# Antibody recognition of a polar site on an ABM domain-containing protein

Charged and polar side chains are well served by water, so a binder that buries them must replace the interactions they lose. This site on an ABM domain-containing protein from Chloroflexota posed that problem, mixing carboxylates, amides and a lysine with small nonpolar patches.

Target sequence: MFYAINGIKLKPGVREEFVRLLEANARGASNEPGCISFNVIQDNSNPDVLWFIEAYEQEKDFEDHQQTLHFKEWHPHFNRMIEEFIPNADVMGYPIYPPASGWSENT

Starting antibody Fv: VH: EVQLVESGGGLIQPGGSLRLSCAASGLTLSSSVMSWVRQAPGKGLEWVSVLLRNGNTHYAGSVKGRFTISRDNSKNTLYLQMNSLRAEDTAVYYCARLASFWSFLVWGQGTTVTVSS VL: DIQMTQSPSSLSASVGDRVTITCRASQSIYKYLNWYQQKPGKAPKLLIYAASKLESGVPSRFSGSGSGTDFTLTISSLQPEDFATYYCQQGYDTKGLTFGPGTKVDIK

In silico complex, binder last:
């Protein structure tokens, strides 16, 4: 299981539009056989900061996600609405705890 | 090593019922998109059904209403319940795990179902 | 359902030949086209996904191309172990996945 975690800051005034457009990409990603989960959370301290928490079976599934039709239809909108990526906060890696079998057990 | 092992095939009369099993090792079924694919003797591949991670299912028109895909996460086993069997359901049945671009990446070796009088 | 056709239905070729198999979809499937090899008595094996991406462990003599409705599988230099039936499959309509009818490749 491979995790990708990144944060973004939205441009002022676009949050409602961004979330609406995000739902289509998130549904597409969640239906990818290689995508285990696709979660977006709003930062409690800044509502214009969103955190993407994505899980894939393998790193190649994350790379393949970026080649899908729903990602390519989404990505230009993502680019025009983000102000910046949260610096030094991108993480890619593998789960240590709980053991890998426990990460999807409750869904 | 990832393996899928089908079982439960056999000879059955038309109108009968049969349940196929697919035991998985090296992967967790609850986090996988799983499918059944069949192949009649001397014929091509025919998709039968898919089970998504969220529990949603889809079926080929030829089996809808007669076949049910399901899983038991505690046994890491996929099932295909086949009811109201017909001669045209005679095939080798494969279970498979789907991957990127809805490709069928991991296949079992198949179990044979023969529906005849 | 999206109908898939393949051409030719069968062919005979010699070791070392370049072999080309085509697949056509009844509507655009973009790049959601996958190719499989199946030998008698065996399960299918994924060769190529997303029209042109070579699956891990598949020999580089296999390649795929195309997008939209027209796709091609090419074997650049046929080997004795390449005797098989080859199937294309669309992954675009995820509620009705479909395979092509297959192309049988025999050694001459």
């Amino acid at each position: 299981m491979f995790y990708a975690i990144n944060g973004i800051k939205l441009k002022p005034g676009v949050r409602e539009e961004f979330v609406r457009l995000l739902e289509a990409n998130a549904r597409g990603a969640s239906n990818e056989p290689g995508c285990i989960s696709f979660n977006v959370i709003q930062d409690n301290s800044n509502p214009d900061v969103l955190w993407f928490i994505e899980a894939y079976e393998q790193e190649k599934d994350f790379e393949d996600h970026q080649q899908t039709l729903h990602f390519k239809e989404w990505h230009p909108h993502f680019n025009r609405m983000i102000e910046e990526f949260i610096p030094n906060a991108d993480v890619m890696g593998y789960p240590i705890y709980p053991p890998a079998s426990g990460w999807s057990e409750n869904t | 090593e990832v393996q899928l092992v089908e079982s439960g095939g056999g000879l059955i009369q038309p109108g009968g019922s049969l349940r196929l099993s697919c035991a998985a090792s090296g992967l967790t079924l609850s986090s996988s998109v799983m499918s059944w694919v069949r192949q009649a003797p001397g014929k091509g591949l025919e998709w039968v059904s898919v089970l998504l991670r969220n529990g949603n299912t889809h079926y080929a028109g030829s089996v809808k209403g007669r076949f049910t895909i399901s899983r038991d996460n505690s046994k890491n086993t996929l099932y295909l319940q086949m009811n109201s069997l017909r001669a045209e359901d005679t095939a080798v049945y494969y279970c498979a795990r789907l991957a990127s671009f809805w490709s069928f990446l991991v296949w079992g070796q198949g179990t044979t179902v023969t529906v005849s009088s | 359902d999206i109908q898939m056709t393949q051409s030719p239905s069968s062919l005979s070729a010699s070791v070392g030949d370049r072999v080309t198999i085509t697949c056509r979809a009844s509507q655009s499937i973009y790049k959601y086209l996958n190719w499989y090899q199946q030998k008698p008595g065996k399960a299918p094996k994924l060769l190529i996904y997303a029209a042109s991406k070579l699956e891990s462990g598949v020999p580089s003599r296999f390649s795929g191309s195309g997008s939209g409705t027209d796709f091609t599988l090419t074997i650049s230099s046929l080997q004795p172990e390449d005797f098989a039936t080859y199937y294309c499959q669309q992954g675009y309509d995820t509620k009705g996945l479909t395979f092509g009818p297959g192309t049988k490749v025999d050694i001459k």

All structures were computed models, and all binding outcomes were predicted from them rather than measured. HC and LC mark the antibody's heavy and light chains, each numbered sequentially. Every variant was built on, and compared with, the best design so far, called the incumbent.

## The CDR loops

Binding under HC S32→H in CDR-H1 and HC R53→K in CDR-H2 was predicted to be impaired. The serine had only grazed target E57, whereas the arginine had hydrogen-bonded to the backbone of target E32, P33 and C35 and rested against I36. The variant could not be placed reliably, and neither edit could be singled out.

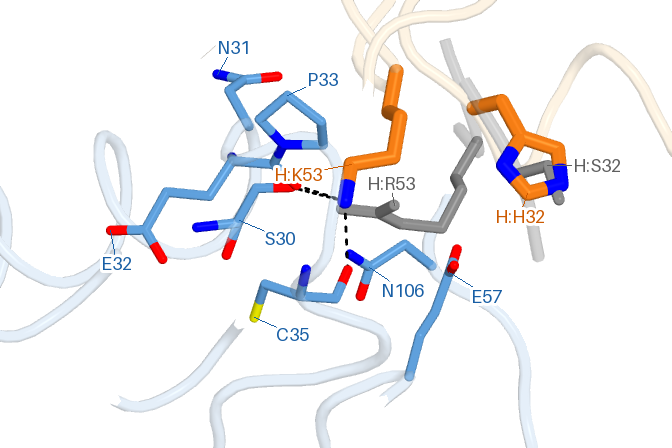
HC S32→H and HC R53→K are shown near target E32, P33, C35 and E57, with old side chains gray, new ones orange and target residues blue. In every panel, a dashed line is a polar contact in that particular model; the discussion ignores those that don't recur across predictions.

As long as LC Y30→L in CDR-L1 was included, the binder was expected to underperform the incumbent. The tyrosine had lain against target L69. No dependable geometry emerged for leucine, but a broad ring may cover this nonpolar patch better than a smaller, branched side chain.

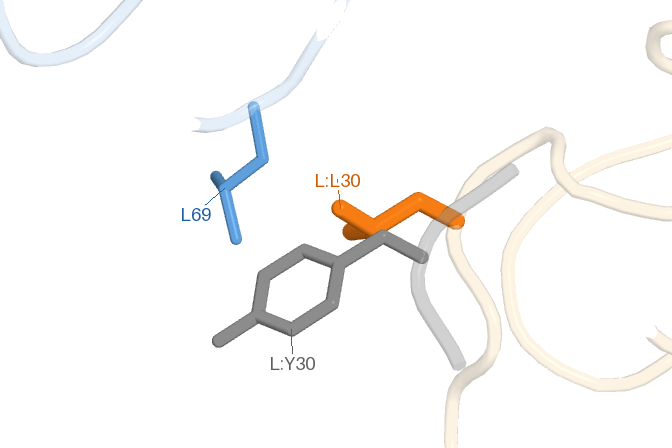
LC Y30→L is shown beside target L69.

HC R97→Y in CDR-H3 with LC Y32→M in CDR-L1 yielded a binder predicted to grip the target less firmly. The arginine had formed a salt bridge with target E57, and LC Y32 had both touched target L69 and hydrogen-bonded to its backbone. The new contacts were uncertain, but losing either the charge or that hydrogen bond could explain the decline.

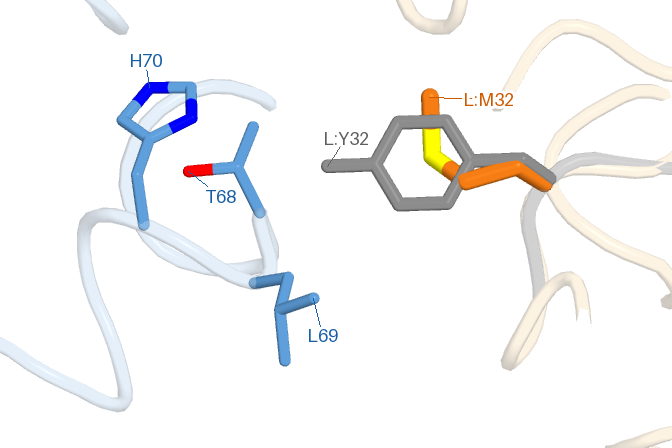
LC Y32→M is overlaid on the earlier design's pose, near target T68, L69 and H70.

HC F101→W in CDR-H3 was evaluated for its effect on binding, and the prediction was unfavorable. Phenylalanine had fitted against target Q67 and T68. The larger indole may not suit that space, although the model was too uncertain to establish a clash.

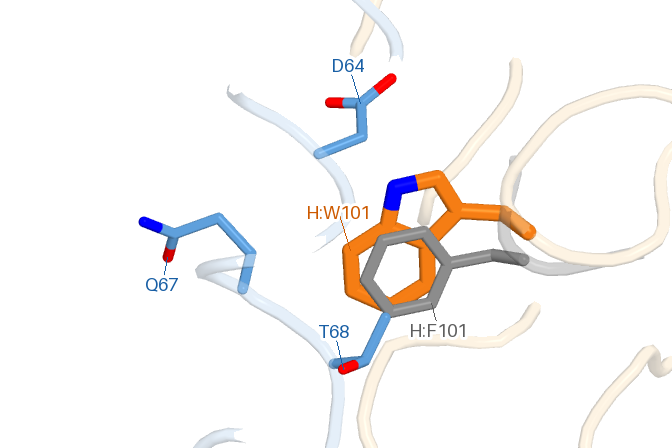
HC F101→W is shown with target D64, Q67 and T68.

With HC S31→Q and HC S32→I in place in CDR-H1, computed binding was about the same as for the incumbent. Glutamine gave up the serine's packing against target I36 and only brushed target E57 and S101, while isoleucine made fuller contact with E57. These changes may have offset each other, and neither edit was kept.

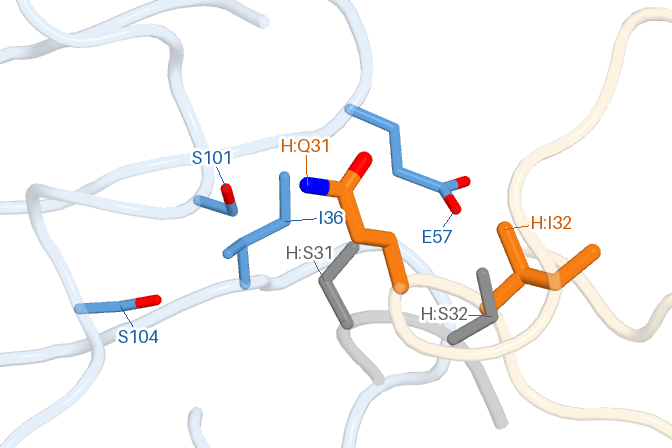
HC S31→Q and HC S32→I are shown among target I36, E57, S101 and S104.

## The light-chain framework, CDR-H2 and surrounding loops

With the framework edit LC Y49→E applied, binding was predicted to be reduced. The tyrosine had leaned on target D64 and hydrogen-bonded to it. Glutamate had no trustworthy placement, but it would presumably set a negative charge near that carboxylate in place of a donor.

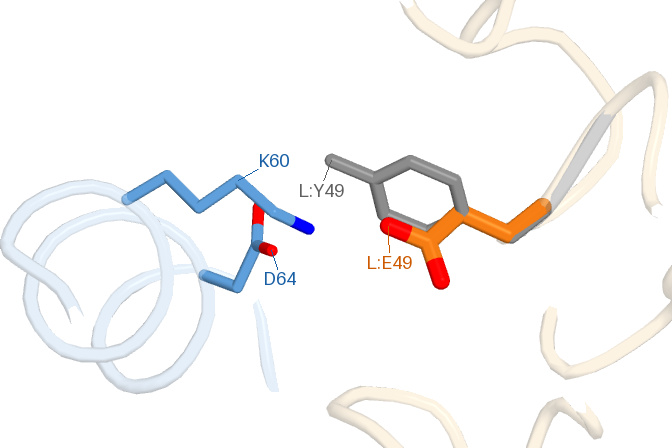
LC Y49→E is overlaid on the earlier design's pose, beside target K60 and D64.

Modelled binding under HC L52→M in CDR-H2 and LC Y30→K was impaired. The leucine had scarcely reached target N31, while the tyrosine had covered target L69. The new arrangement was unresolved. Loss of the ring was a plausible cause, given the result for LC Y30→L, but methionine could have contributed.

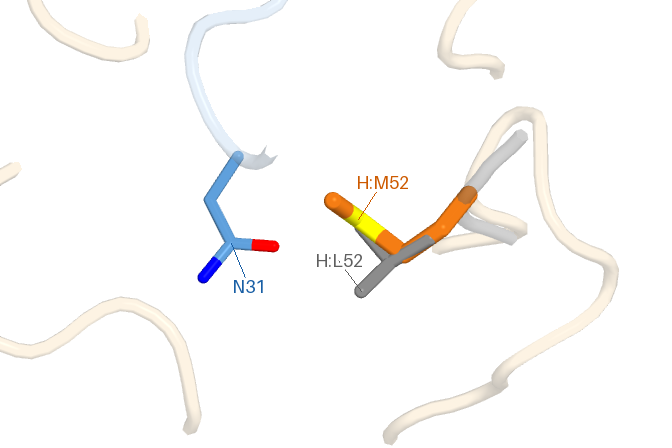
HC L52→M is overlaid on the earlier design's pose, near target N31.

With HC R53→K included alone, the binder was expected to track the incumbent closely. Lysine lost arginine's packing against target I36 but still donated hydrogen bonds to the target backbone, now at S30, E32 and C35. Elsewhere, HC F101 met target D64, and LC E55 formed a salt bridge with target K60. The edit was not kept, but its neutrality implicated HC S32→H, alone or in combination, in the first variant's decline.

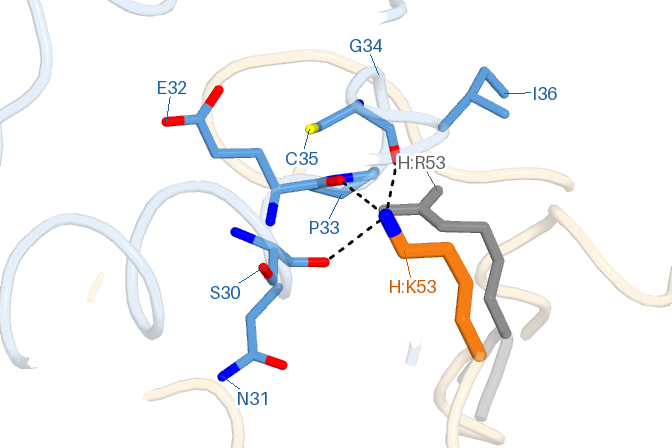
HC R53→K is shown along the target segment from S30 to I36.

HC F101→Y with LC Y49→R yielded a binder predicted to hold the target less firmly. The original rings had engaged target Q67 and T68, and target D64, respectively. Their replacements could not be positioned with confidence. Arginine might complement aspartate in charge yet miss the tyrosine's fit, or the added hydroxyl at HC 101 might be poorly accommodated.

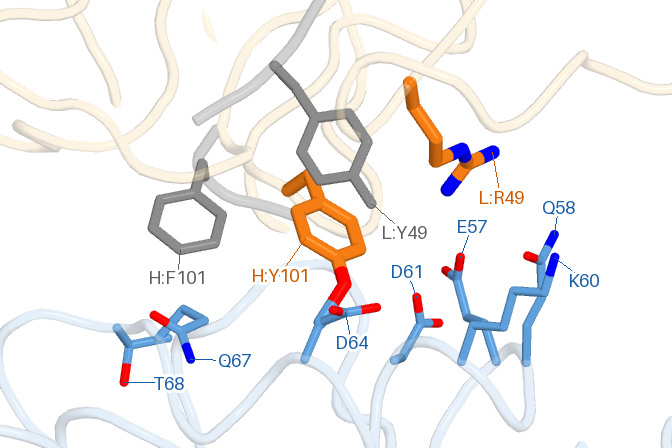
HC F101→Y and LC Y49→R are shown with target K60, D61, D64, Q67 and T68.

HC L52→P and LC T94→D, in CDR-L3, were evaluated together, and the predicted effect on binding was favorable. Threonine had made no consistent contact, whereas aspartate hydrogen-bonded to target N31, whose amide can donate to a carboxylate. Proline gave up leucine's marginal touch on that residue, and HC F101 gained packing against target D64. The new bond was a plausible cause, though neither edit was isolated. Both entered the incumbent.

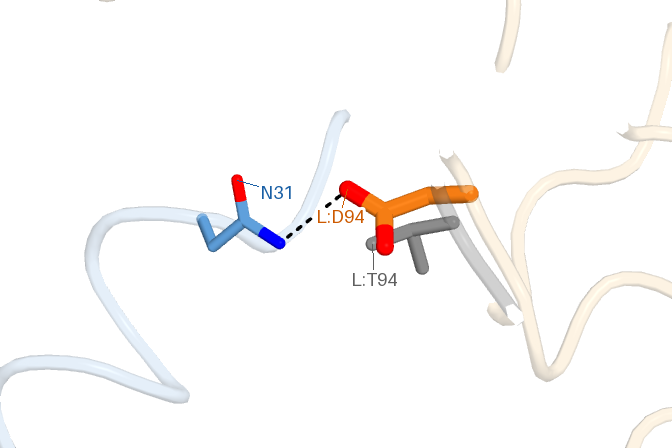
LC T94→D is shown beside target N31.

With HC P52→K in place, predicted binding was about the same as for the new incumbent. Lysine hydrogen-bonded to target N31, which proline had not engaged, and LC E55 paired with target K60, but HC R53 lost its packing against target I36. The gains may only have balanced that loss and the cost of desolvating lysine. Proline was retained.

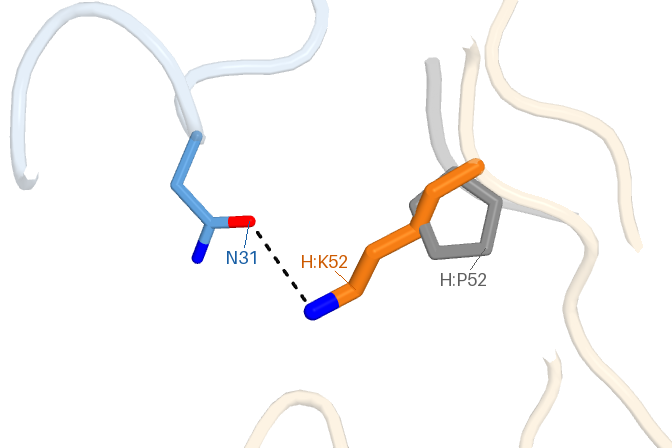
HC P52→K is shown beside target N31.

## CDR-H1 and the surface around target P33

With HC S31→Q and the CDR-H3 edit HC W102→P applied, binding was predicted to be greatly reduced. The serine had only skimmed target I36, E57 and S104, but the tryptophan had pressed against target N31 and P33. No reliable complex emerged. Because the glutamine had been tolerated in an earlier pairing, replacing the broad indole with a backbone-constraining proline was the likelier cause.

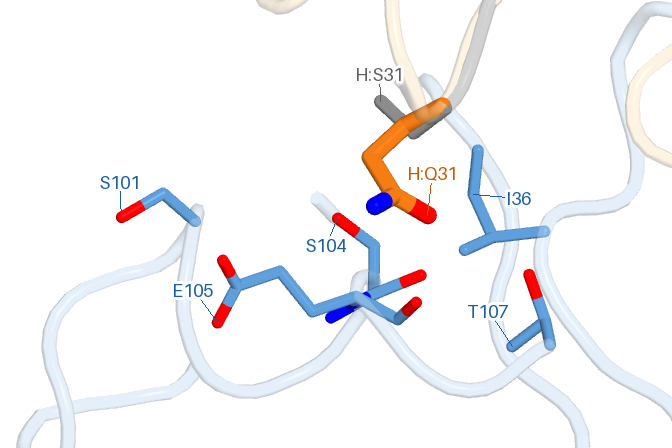
HC S31→Q is overlaid on the earlier design's pose, near target I36, S104 and E105.

Computed binding under HC V33→R in CDR-H1 and LC Y32→V was severely impaired. HC V33 had sat against target P33, and the tyrosine had held target L69 through packing and a backbone hydrogen bond. The new geometry was uncertain, but a bulky charge at a nonpolar contact and the missing phenol could each have been costly.

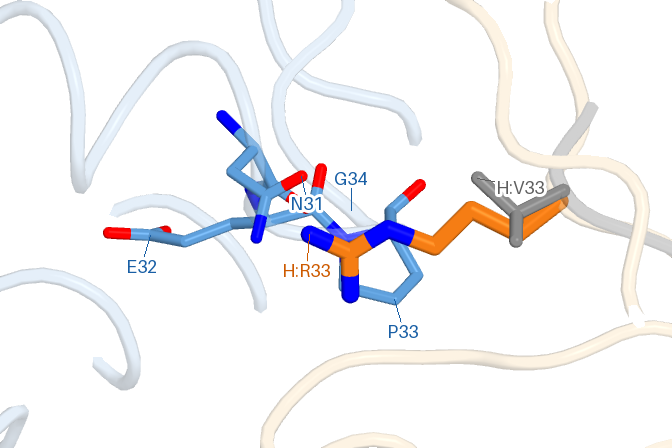
HC V33→R is overlaid on the earlier design's pose, beside target N31, E32, P33 and G34.

As long as HC L29→S in CDR-H1 was included, the binder was expected to outbind the incumbent. Leucine had made no persistent contact, and serine only lightly touched target E57 and E105. However, target E57 gained a hydrogen bond from HC S32 and a salt bridge from HC R53, which also packed against target C35 while losing its backbone bond to target E32. The smaller residue may thus have let neighboring loops settle differently. The edit was carried forward.

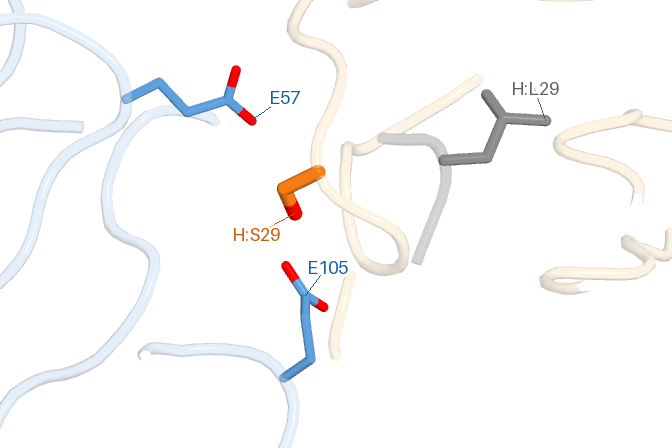
HC L29→S is shown near target E57 and E105, with the old binder laid onto the new pose.

HC P52→K with HC L98→P in CDR-H3 yielded a binder predicted to grip the target more firmly. Lysine again added a hydrogen bond to target N31, and the new proline lay against target P33 as leucine had. HC S32 lost its bond to target E57, and HC R53 its packing against target C35. These contacts did not clearly explain the gain. Lysine alone had been neutral in an earlier background, so proline may have stiffened CDR-H3, or the edits may have cooperated. Both were kept.

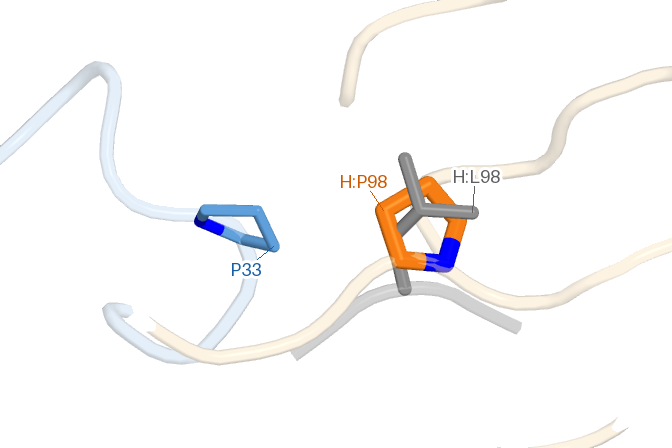
HC L98→P is shown beside target P33.

## The interface as a whole

The best design carried HC L29→S, HC L52→K, HC L98→P and LC T94→D. It had a confidently modelled interface and was predicted to bind far better than the starting antibody.

Final sequence: VH: EVQLVESGGGLIQPGGSLRLSCAASGLTSSSSVMSWVRQAPGKGLEWVSVLKRNGNTHYAGSVKGRFTISRDNSKNTLYLQMNSLRAEDTAVYYCARPASFWSFLVWGQGTTVTVSS VL: DIQMTQSPSSLSASVGDRVTITCRASQSIYKYLNWYQQKPGKAPKLLIYAASKLESGVPSRFSGSGSGTDFTLTISSLQPEDFATYYCQQGYDDKGLTFGPGTKVDIK

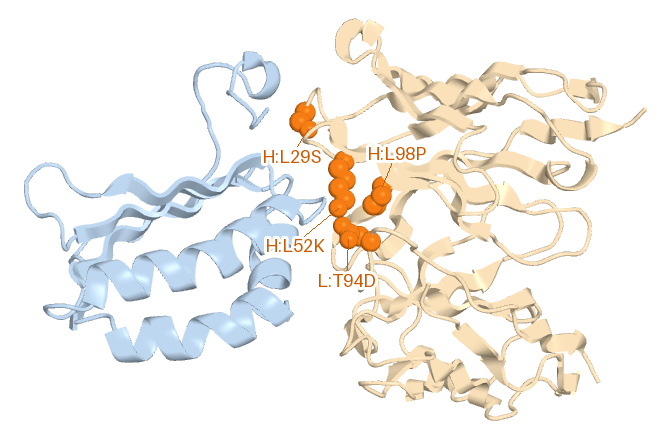
The final complex is shown with the target pale blue, the binder pale orange and side chains that differ from the start as orange spheres.

The predictions favored a binder with complementary partners for the target's polar groups. HC R53 and HC R97 paired with target E57, and LC E55 with target K60, although lysine also served at HC 53. The hydroxyl-bearing HC S100 and LC Y49 bonded to target D64, the serine also reaching target D61, while HC K52 and LC D94 shared target N31. Serine was preferred to leucine at HC 29, where it lay against target E105 alongside backbone hydrogen bonds from HC S30 and HC S31.

For packing, the predictions favored compact HC V33 and HC P98 with aromatic HC W102 around target P33, phenylalanine at HC 101 against target Q67 and T68, and tyrosines at LC 30 and LC 32 against target L69. They disfavored leucine at LC 30, tryptophan at HC 101 and an acid at LC 49. On the less direct evidence of paired edits, they also argued against placing a bulky charge at HC 33 or giving up HC R97, HC W102 or LC Y32.